# Design review: a nanobody against bacterial thioredoxin

Target, bacterial thioredoxin: MTENLTKETFLEKVFNYEKNKEWTFEGEIPAIIDFYADWCGPCKSLAPIIEDLSNEYEGKVSIYKVDTEAQQELAAAFGIRSIPSMLFCPQNDEPQMAHGALPKTQIEQIIKDVLKVEK

Starting nanobody, numbered sequentially rather than by an antibody scheme: QVQLQESGGGLVQPGGSLRLSCAASGFTFSDYFMSWVRQAPEKGLEWVSTITDDGSFKYYKDSVKGRFTVSRDNAKNTLYLQMNSLKPEDAAQYYCARIKPSPYILPIHKEDLRGQGTQVTVSS

Here is the predicted structure of the unmutated complex.
Amino acid sequence: MTENLTKETFLEKVFNYEKNKEWTFEGEIPAIIDFYADWCGPCKSLAPIIEDLSNEYEGKVSIYKVDTEAQQELAAAFGIRSIPSMLFCPQNDEPQMAHGALPKTQIEQIIKDVLKVEK
Amino acid sequence: QVQLQESGGGLVQPGGSLRLSCAASGFTFSDYFMSWVRQAPEKGLEWVSTITDDGSFKYYKDSVKGRFTVSRDNAKNTLYLQMNSLKPEDAAQYYCARIKPSPYILPIHKEDLRGQGTQVTVSS
Repeated sequence: MTENLTKETFLEKVFNYEKNKEWTFEGEIPAIIDFYADWCGPCKSLAPIIEDLSNEYEGKVSIYKVDTEAQQELAAAFGIRSIPSMLFCPQNDEPQMAHGALPKTQIEQIIKDVLKVEK
Repeated sequence: QVQLQESGGGLVQPGGSLRLSCAASGFTFSDYFMSWVRQAPEKGLEWVSTITDDGSFKYYKDSVKGRFTVSRDNAKNTLYLQMNSLKPEDAAQYYCARIKPSPYILPIHKEDLRGQGTQVTVSS
């Protein structure tokens, strides 16, 4: 259900950092990107929450994943220094990064406050 | 004076090894992510590897995974790149780069300091 991005699809769907020096969101709706790895225990705890949110916010928020082991250039470009990390991308404002495996209710609050989206 | 100085380049046969060093001075080295980038003749700058400020995360370009190892010694203000199983396509000028942290702009083109480079040549 939740799409894994490559560098190429990230550039296309989220932010083309090769063409733009300033943040320019490419999506038509707000997005969340979950940076994870298979070896990461807290990432495994977050995974079912991400799937639930992807279903619940379908059409309102695009929720993507990035495997930091498979997409190391992308992870490096975004300065990932801990996992899981979630990038919250509003339509018309600067993105924000949250670190750690957050409870679902806290992620829902960030979606409301930062992305300006209600369930 | 803020500086990065690379060394350790040279001529090596295919399959050989080199260890590059990058000496940092004039800033708090342990506060910054560091990268290796390279440029072959008539090609653009290519990202090779990045290491986090404390060394806990290391990232590599796909074509060098398993052959190159980035490391740092924060007590000596030095960044390293161990290059094994070198191939002709690895021949390039190698630069170390300091990466300014930014939640908004993080591309491999956004170093705020780069050294003079050291040449790696792989003979046939």

All structures and effects on binding described here were computed predictions, not measurements.

## Step 1: Leu106Phe and His109Phe

The Leu106Phe/His109Phe variant was predicted to perform on par with the starting design, which remained the reference. In CDR3, position 106 traded its packing against target Phe78 for glancing contacts with Glu94, Pro95 and Met97. Position 109, previously without a steady partner, gained a backbone hydrogen bond with target Ala77 and rested against Gly79. Loss and gain may have cancelled.

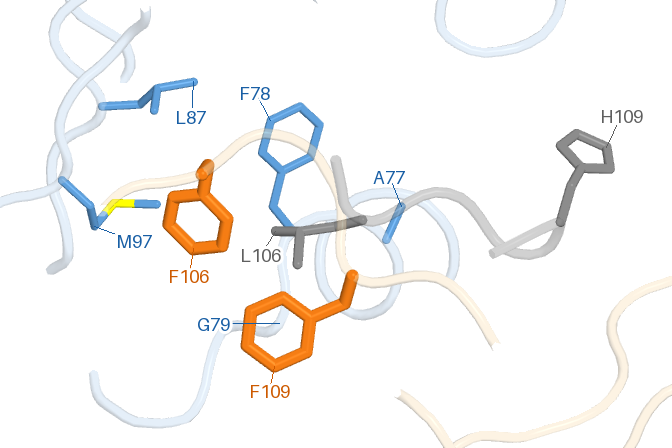
Leu106Phe and His109Phe near target Ala77, Phe78 and Met97, with the old binder laid onto the new pose, old side chains gray, new ones orange and target residues blue. In every panel, a dashed line is a polar contact in that particular model; the description keeps to bonds found in a majority of the models.

## Step 2: Asp53Phe and Leu106Val

After Asp53Phe and Leu106Val, the binder showed a large loss in predicted affinity. Asp53 in CDR2 had formed a salt bridge with target Arg81, and Leu106 had lain against target Phe78. The variant could not be placed reliably, so loss of the charge pair was only a plausible cause.

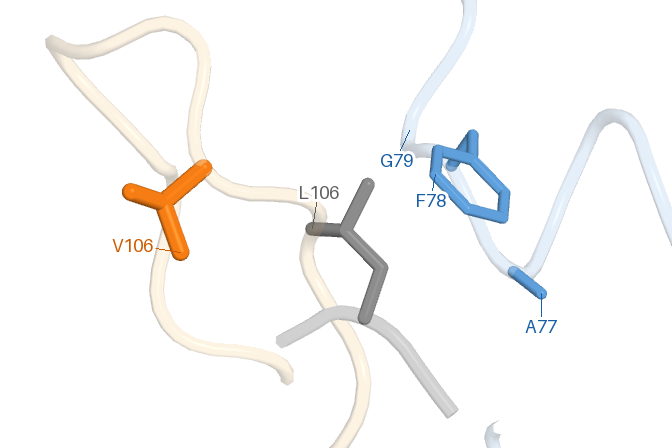
Leu106Val, laid onto the earlier pose, beside target Ala77, Phe78 and Gly79.

## Step 3: Tyr59Val and Ile105Val

For Tyr59Val with Ile105Val, computed affinity was far lower than the reference's. Tyr59 in CDR2 had covered the target's helical residues Gln72, Ala75 and Ala76 and hydrogen-bonded to the Ile80 backbone, whereas Ile105 in CDR3 had no steady contact. No dependable complex emerged, perhaps because valine was too short to replace the ring.

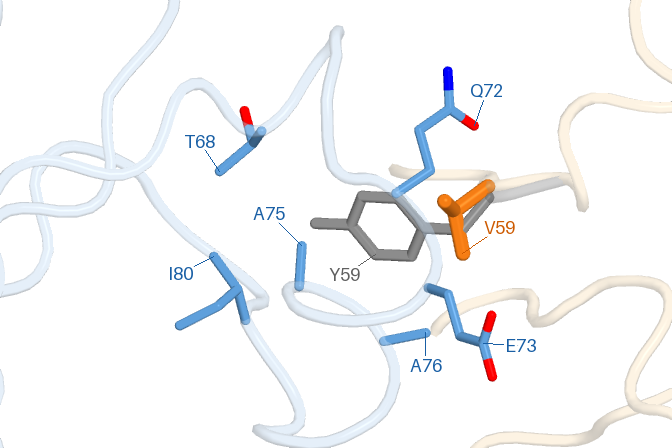
Tyr59Val, laid onto the earlier pose, near target Gln72, Ala75, Ala76 and Ile80.

## Step 4: Leu106Val and Lys110Phe

Put simply, Leu106Val and Lys110Phe were predicted to leave the binder sticking about as before. Val106 lost target Phe78 and only grazed Ala77, while the previously unengaged CDR3 position 110 reached target Tyr17 and Lys21. Tolerance of Val106 here pointed to Asp53Phe as the problem in step 2, although Phe110 may have compensated.

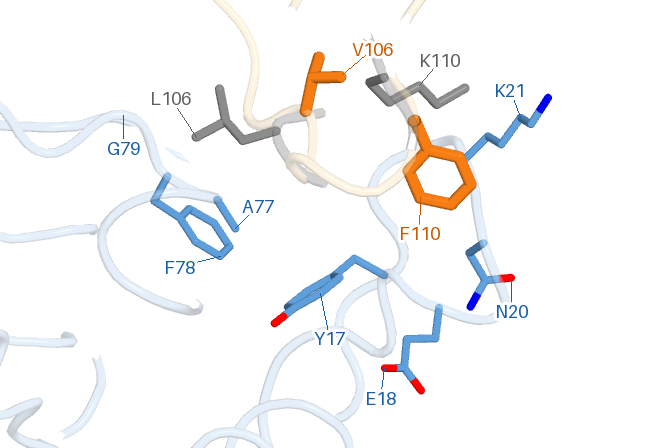
Leu106Val and Lys110Phe with target Tyr17, Lys21, Ala77 and Phe78.

## Step 5: Tyr104Gly and His109Asn

The modelled effect of Tyr104Gly and His109Asn on binding was favorable, and this variant became the reference. Gly104 gave up tyrosine's hydrogen bond and packing with target Glu94. Asn109 made a backbone hydrogen bond with target Ala77, and binder Pro107 settled against target Phe78. Glycine's flexibility may have let CDR3 reseat, but neither mutation was tested alone.

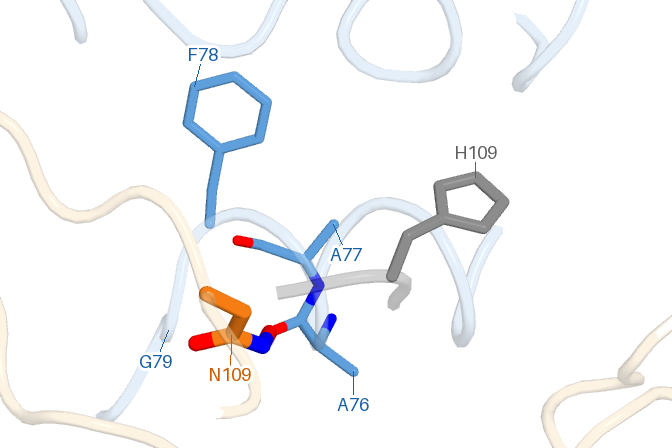
His109Asn beside target Ala77 and Phe78, with the old binder laid onto the new pose.

## Step 6: Tyr59Phe and Leu106Ile

The predicted grip of the Tyr59Phe/Leu106Ile variant loosened. Phe59 kept the helix contacts but, lacking a hydroxyl, lost the hydrogen bond to target Ile80. Leu106 had by now sat against target Trp23 and Pro95, whereas Ile106 only brushed Trp23 and Glu94. Binder Trp47 and Phe57 also lost target Ala76 and Ser82, respectively, so several losses may have added up.

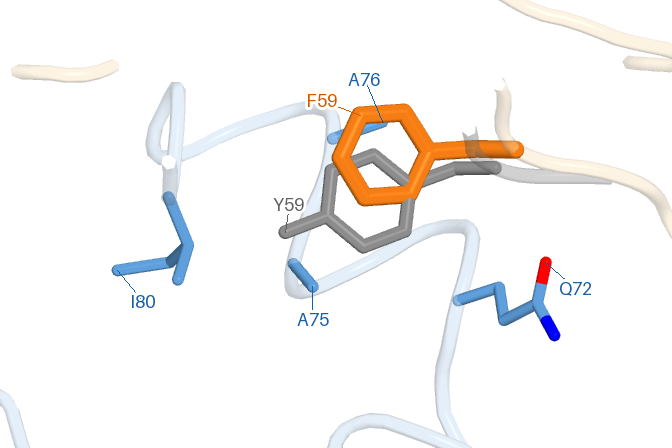
Tyr59Phe with target Gln72, Ala75, Ala76 and Ile80.

## Step 7: Lys58His and Tyr59Leu

Against the target, the Lys58His/Tyr59Leu variant was predicted to perform far worse than the reference. Its binding geometry was uncertain. Lys58 in CDR2 had only skimmed target Gln72, so removal of the flat Tyr59 ring from the helix seemed the likelier cause.

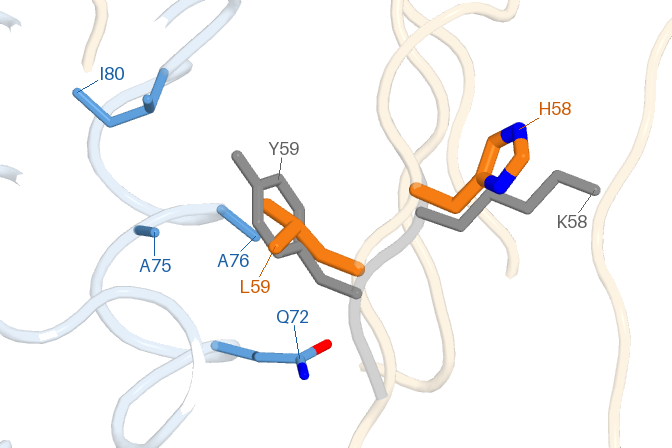
Tyr59Leu and Lys58His near target Gln72, Ala76 and Ile80.

## Step 8: Thr52Glu and Phe57Trp

After Thr52Glu and Phe57Trp, expected affinity fell sharply, and no reliable complex was found. Both original CDR2 residues had leaned on target Arg81, with Phe57 also reaching Ser82. Glutamate can pair with arginine, but two larger side chains may have crowded this spot.

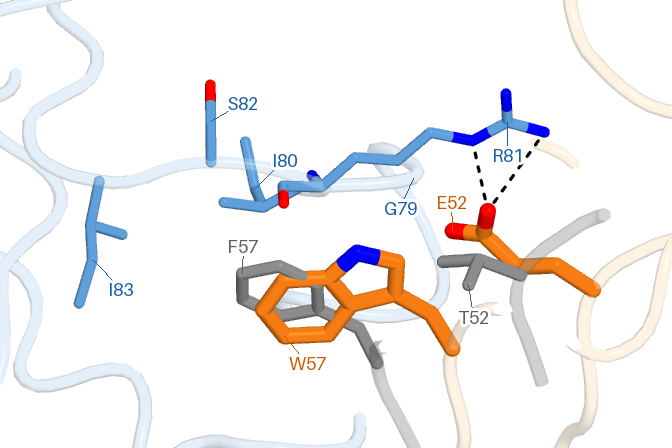
Phe57Trp and Thr52Glu around target Arg81 and Ser82.

## Step 9: Tyr59Met and Ile108Trp

For Tyr59Met with Ile108Trp, predicted affinity was far lower. Ile108 in CDR3 had nestled against target Phe15 and Phe78. Tryptophan may have been too bulky there, and flexible methionine a poor substitute for the ring at 59, but no trustworthy structure was available to tell.

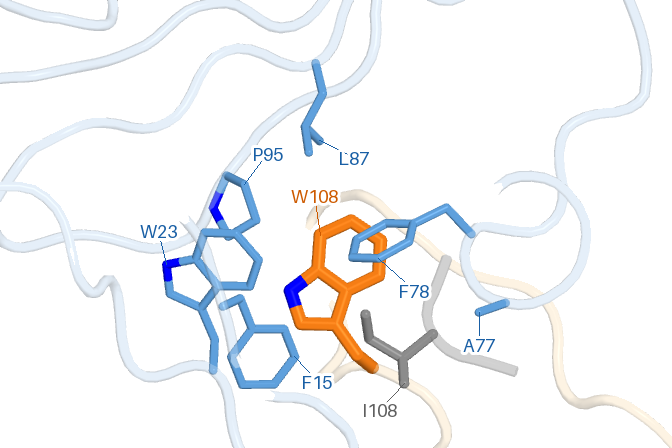
Ile108Trp among target Phe15, Trp23 and Phe78.

## Step 10: Gly104Phe and Ile108Leu

Gly104Phe and Ile108Leu were predicted to leave the binder sticking about as tightly, and were not kept. Phe104 found target Pro95, where glycine had made no steady contact, while position 108 moved from target Phe15 and Phe78 to Tyr17 and Ala77. Binder Ile105 replaced Pro107 against target Phe78. Packing appeared to be redistributed without net benefit.

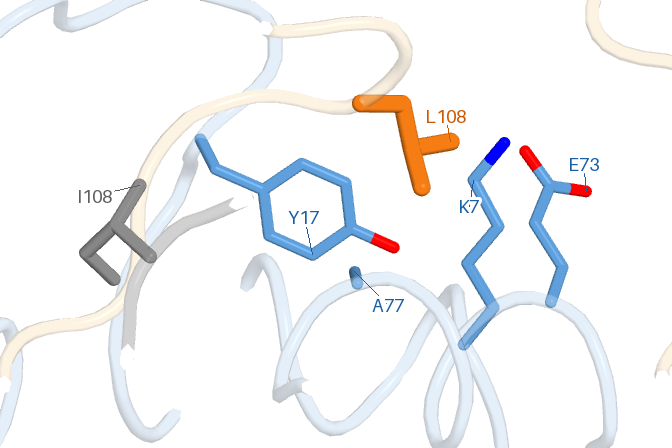
Ile108Leu near target Tyr17 and Ala77, with the old binder laid onto the new pose.

## Step 11: Asp53Ile and Tyr59Asn

The computed effect of Asp53Ile and Tyr59Asn on binding was strongly detrimental, leaving the binder without a credible placement. The pair removed both the charge facing target Arg81 and the ring covering the target helix. Either loss might have sufficed.

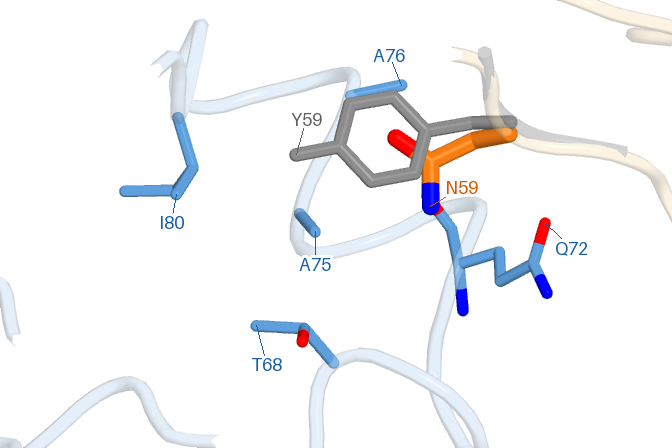
Tyr59Asn, laid onto the earlier pose, near target Gln72, Ala76 and Ile80.

## Step 12: Ile105Ser and Asn109Phe

The modelled grip of the Ile105Ser/Asn109Phe variant tightened, making it the reference. Position 105 exchanged packing against target Gln96 for a hydrogen bond to Glu94. Phe109 kept the backbone bond with target Ala77 and added contacts with Phe78 and Gly79. A hydroxyl suits a carboxylate and a ring suits a nonpolar patch, so both mutations could have helped.

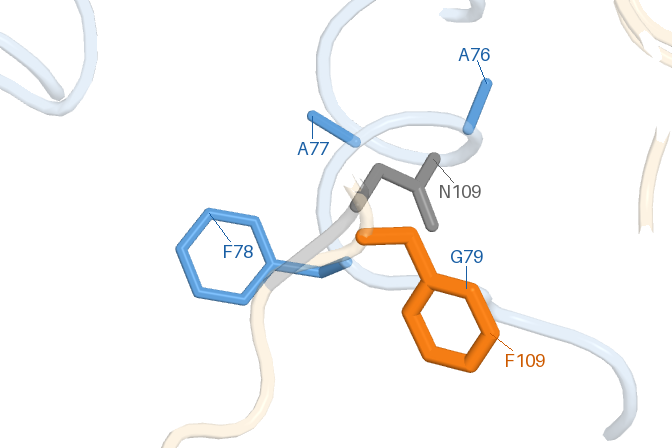
Asn109Phe with target Ala77, Phe78 and Gly79.

## Step 13: Tyr59Gln and Ile108Leu

The Tyr59Gln/Ile108Leu variant was predicted to perform far worse than the reference, and its position on the target was unresolved. Ile108 had contacted target Tyr17 and Phe78. Since Leu108 had been tolerated in step 10, albeit in another background, suspicion fell mainly on the lost ring at 59.

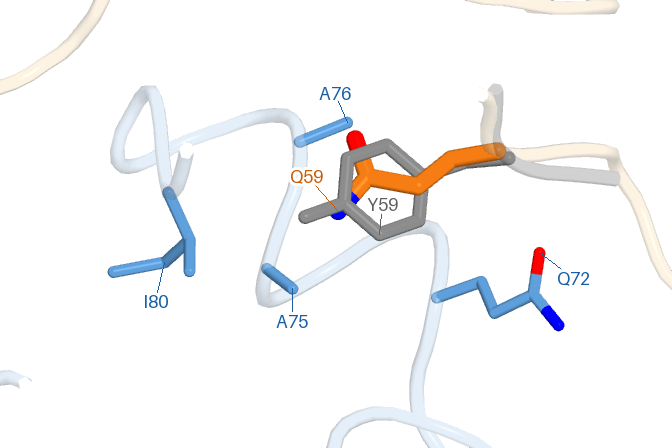
Tyr59Gln facing target Gln72, Ala75, Ala76 and Ile80.

## Step 14: Phe57Leu and Tyr59Trp

After Phe57Leu and Tyr59Trp, the binder showed a gain in predicted affinity and became the reference. Leu57 kept target Arg81 but lost Ser82. Trp59 covered the same helical residues without the Ile80 hydrogen bond, suggesting that a broader ring could do without it.

Elsewhere, binder Ser105 gained a hydrogen bond to the target Pro95 backbone, Leu106 took over target Phe78 and Leu87 from Pro107, and binder Phe33 lost target Gly79. The gain could not be assigned to either mutation alone.

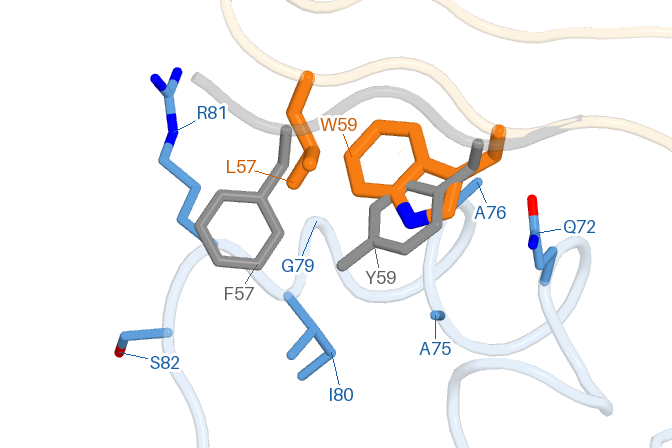
Tyr59Trp and Phe57Leu with target Gln72, Ala76, Arg81 and Ser82.

## Step 15: Leu106Tyr and Pro107Leu

For Leu106Tyr with Pro107Leu, computed affinity was far lower. Tyr106 retained target Trp23 and Pro95 and met Glu94, but lost the hydrophobic Phe78 and Leu87. Position 107 stayed in marginal contact with target Ala77 and Phe78. Tyrosine may have fitted poorly, or proline may have been holding the loop in shape.

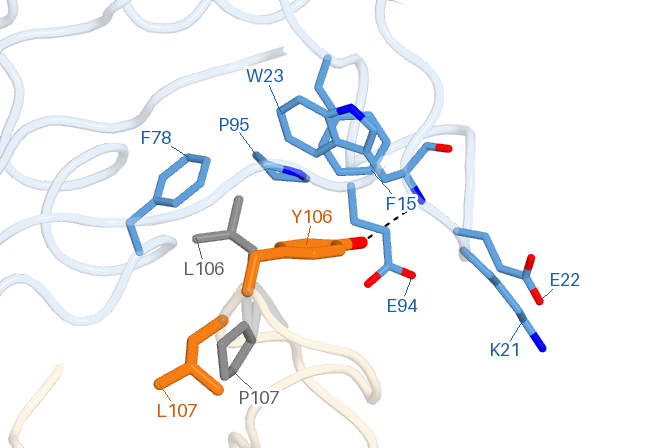
Leu106Tyr and Pro107Leu near target Trp23, Phe78, Glu94 and Pro95.

## Step 16: Phe33Leu and Phe109Leu

Put simply, Phe33Leu and Phe109Leu were predicted to make the binder stick much less tightly. Leu33 in CDR1 kept target Arg81 and added Gly79, but Leu109 held only Gly79, losing Phe78 and both its packing and backbone bond with Ala77. Hydrogen bonds from Ser105 to target Glu94 and from Lys110 to the target Tyr17 backbone also disappeared. These CDR3 losses apparently outweighed new contacts by binder Trp47, Thr52 and Leu57.

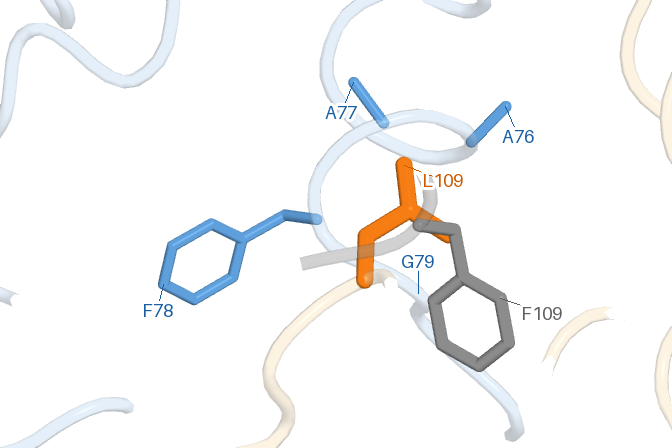
Phe109Leu beside target Ala77, Phe78 and Gly79.

## Step 17: Trp59Tyr and Leu106Ile

The predicted effect of Trp59Tyr and Leu106Ile on binding was detrimental. Tyr59 restored the hydrogen bond to target Ile80, while Ile106 lost target Trp23, kept Phe78, Leu87 and Pro95, and added Gln96 and Met97. The contacts did not clearly explain the decline, though the smaller ring or the loss of Trp23 may have mattered.

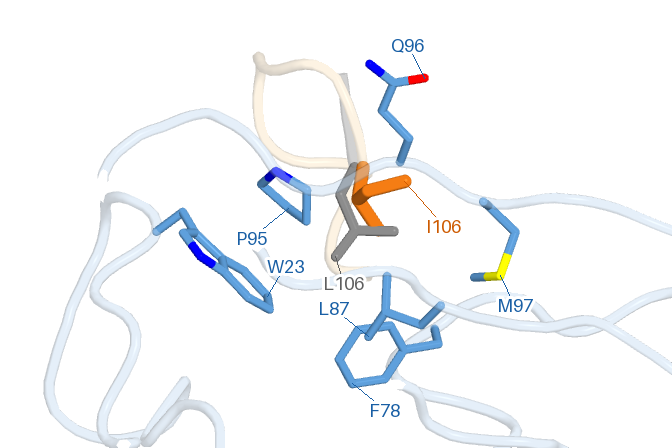
Leu106Ile among target Trp23, Phe78, Leu87 and Met97.

## The final design and what the target wanted

The best design came from step 14 and was predicted to bind far better than the start. It carried Phe57Leu, Tyr59Trp, Tyr104Gly, Ile105Ser and His109Phe.

Final sequence: QVQLQESGGGLVQPGGSLRLSCAASGFTFSDYFMSWVRQAPEKGLEWVSTITDDGSLKWYKDSVKGRFTVSRDNAKNTLYLQMNSLKPEDAAQYYCARIKPSPGSLPIFKEDLRGQGTQVTVSS

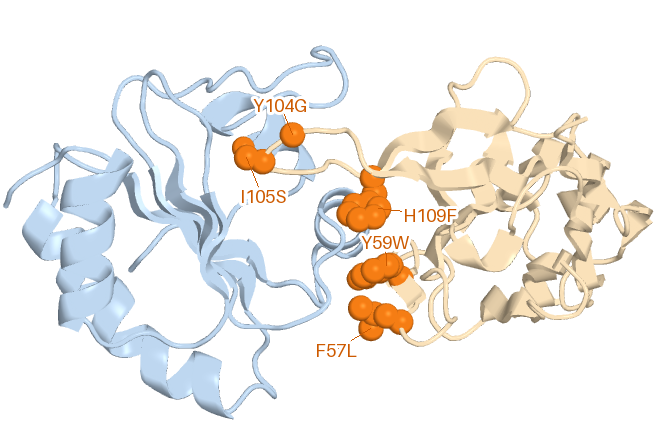
The final complex, with the target pale blue, the binder pale orange and side chains that differ from the start as orange spheres.

Because mutations came in pairs, preferences at single positions remained inferences. The predictions favored a large aromatic at binder position 59, over target Gln72, Ala75 and Ala76, with tryptophan doing best alongside Leu57. They also favored keeping acidic Asp53 at target Arg81, flanked by binder Phe33 and Leu57. Binder Trp47, Thr50, Tyr60 and Lys65 supported the helix contact but were never varied.

In CDR3, the predictions favored hydrophobic Leu106, Ile108 and Phe109 around target Phe78, together with flexible Gly104 and a small polar Ser105 facing target Glu94. They argued against non-aromatic residues at 59, hydrophobic replacements for Asp53, and enlarging 52 and 57 together. Variants carrying Ile106, Tyr106 with Leu107, or Leu33 with Leu109 were also disfavored.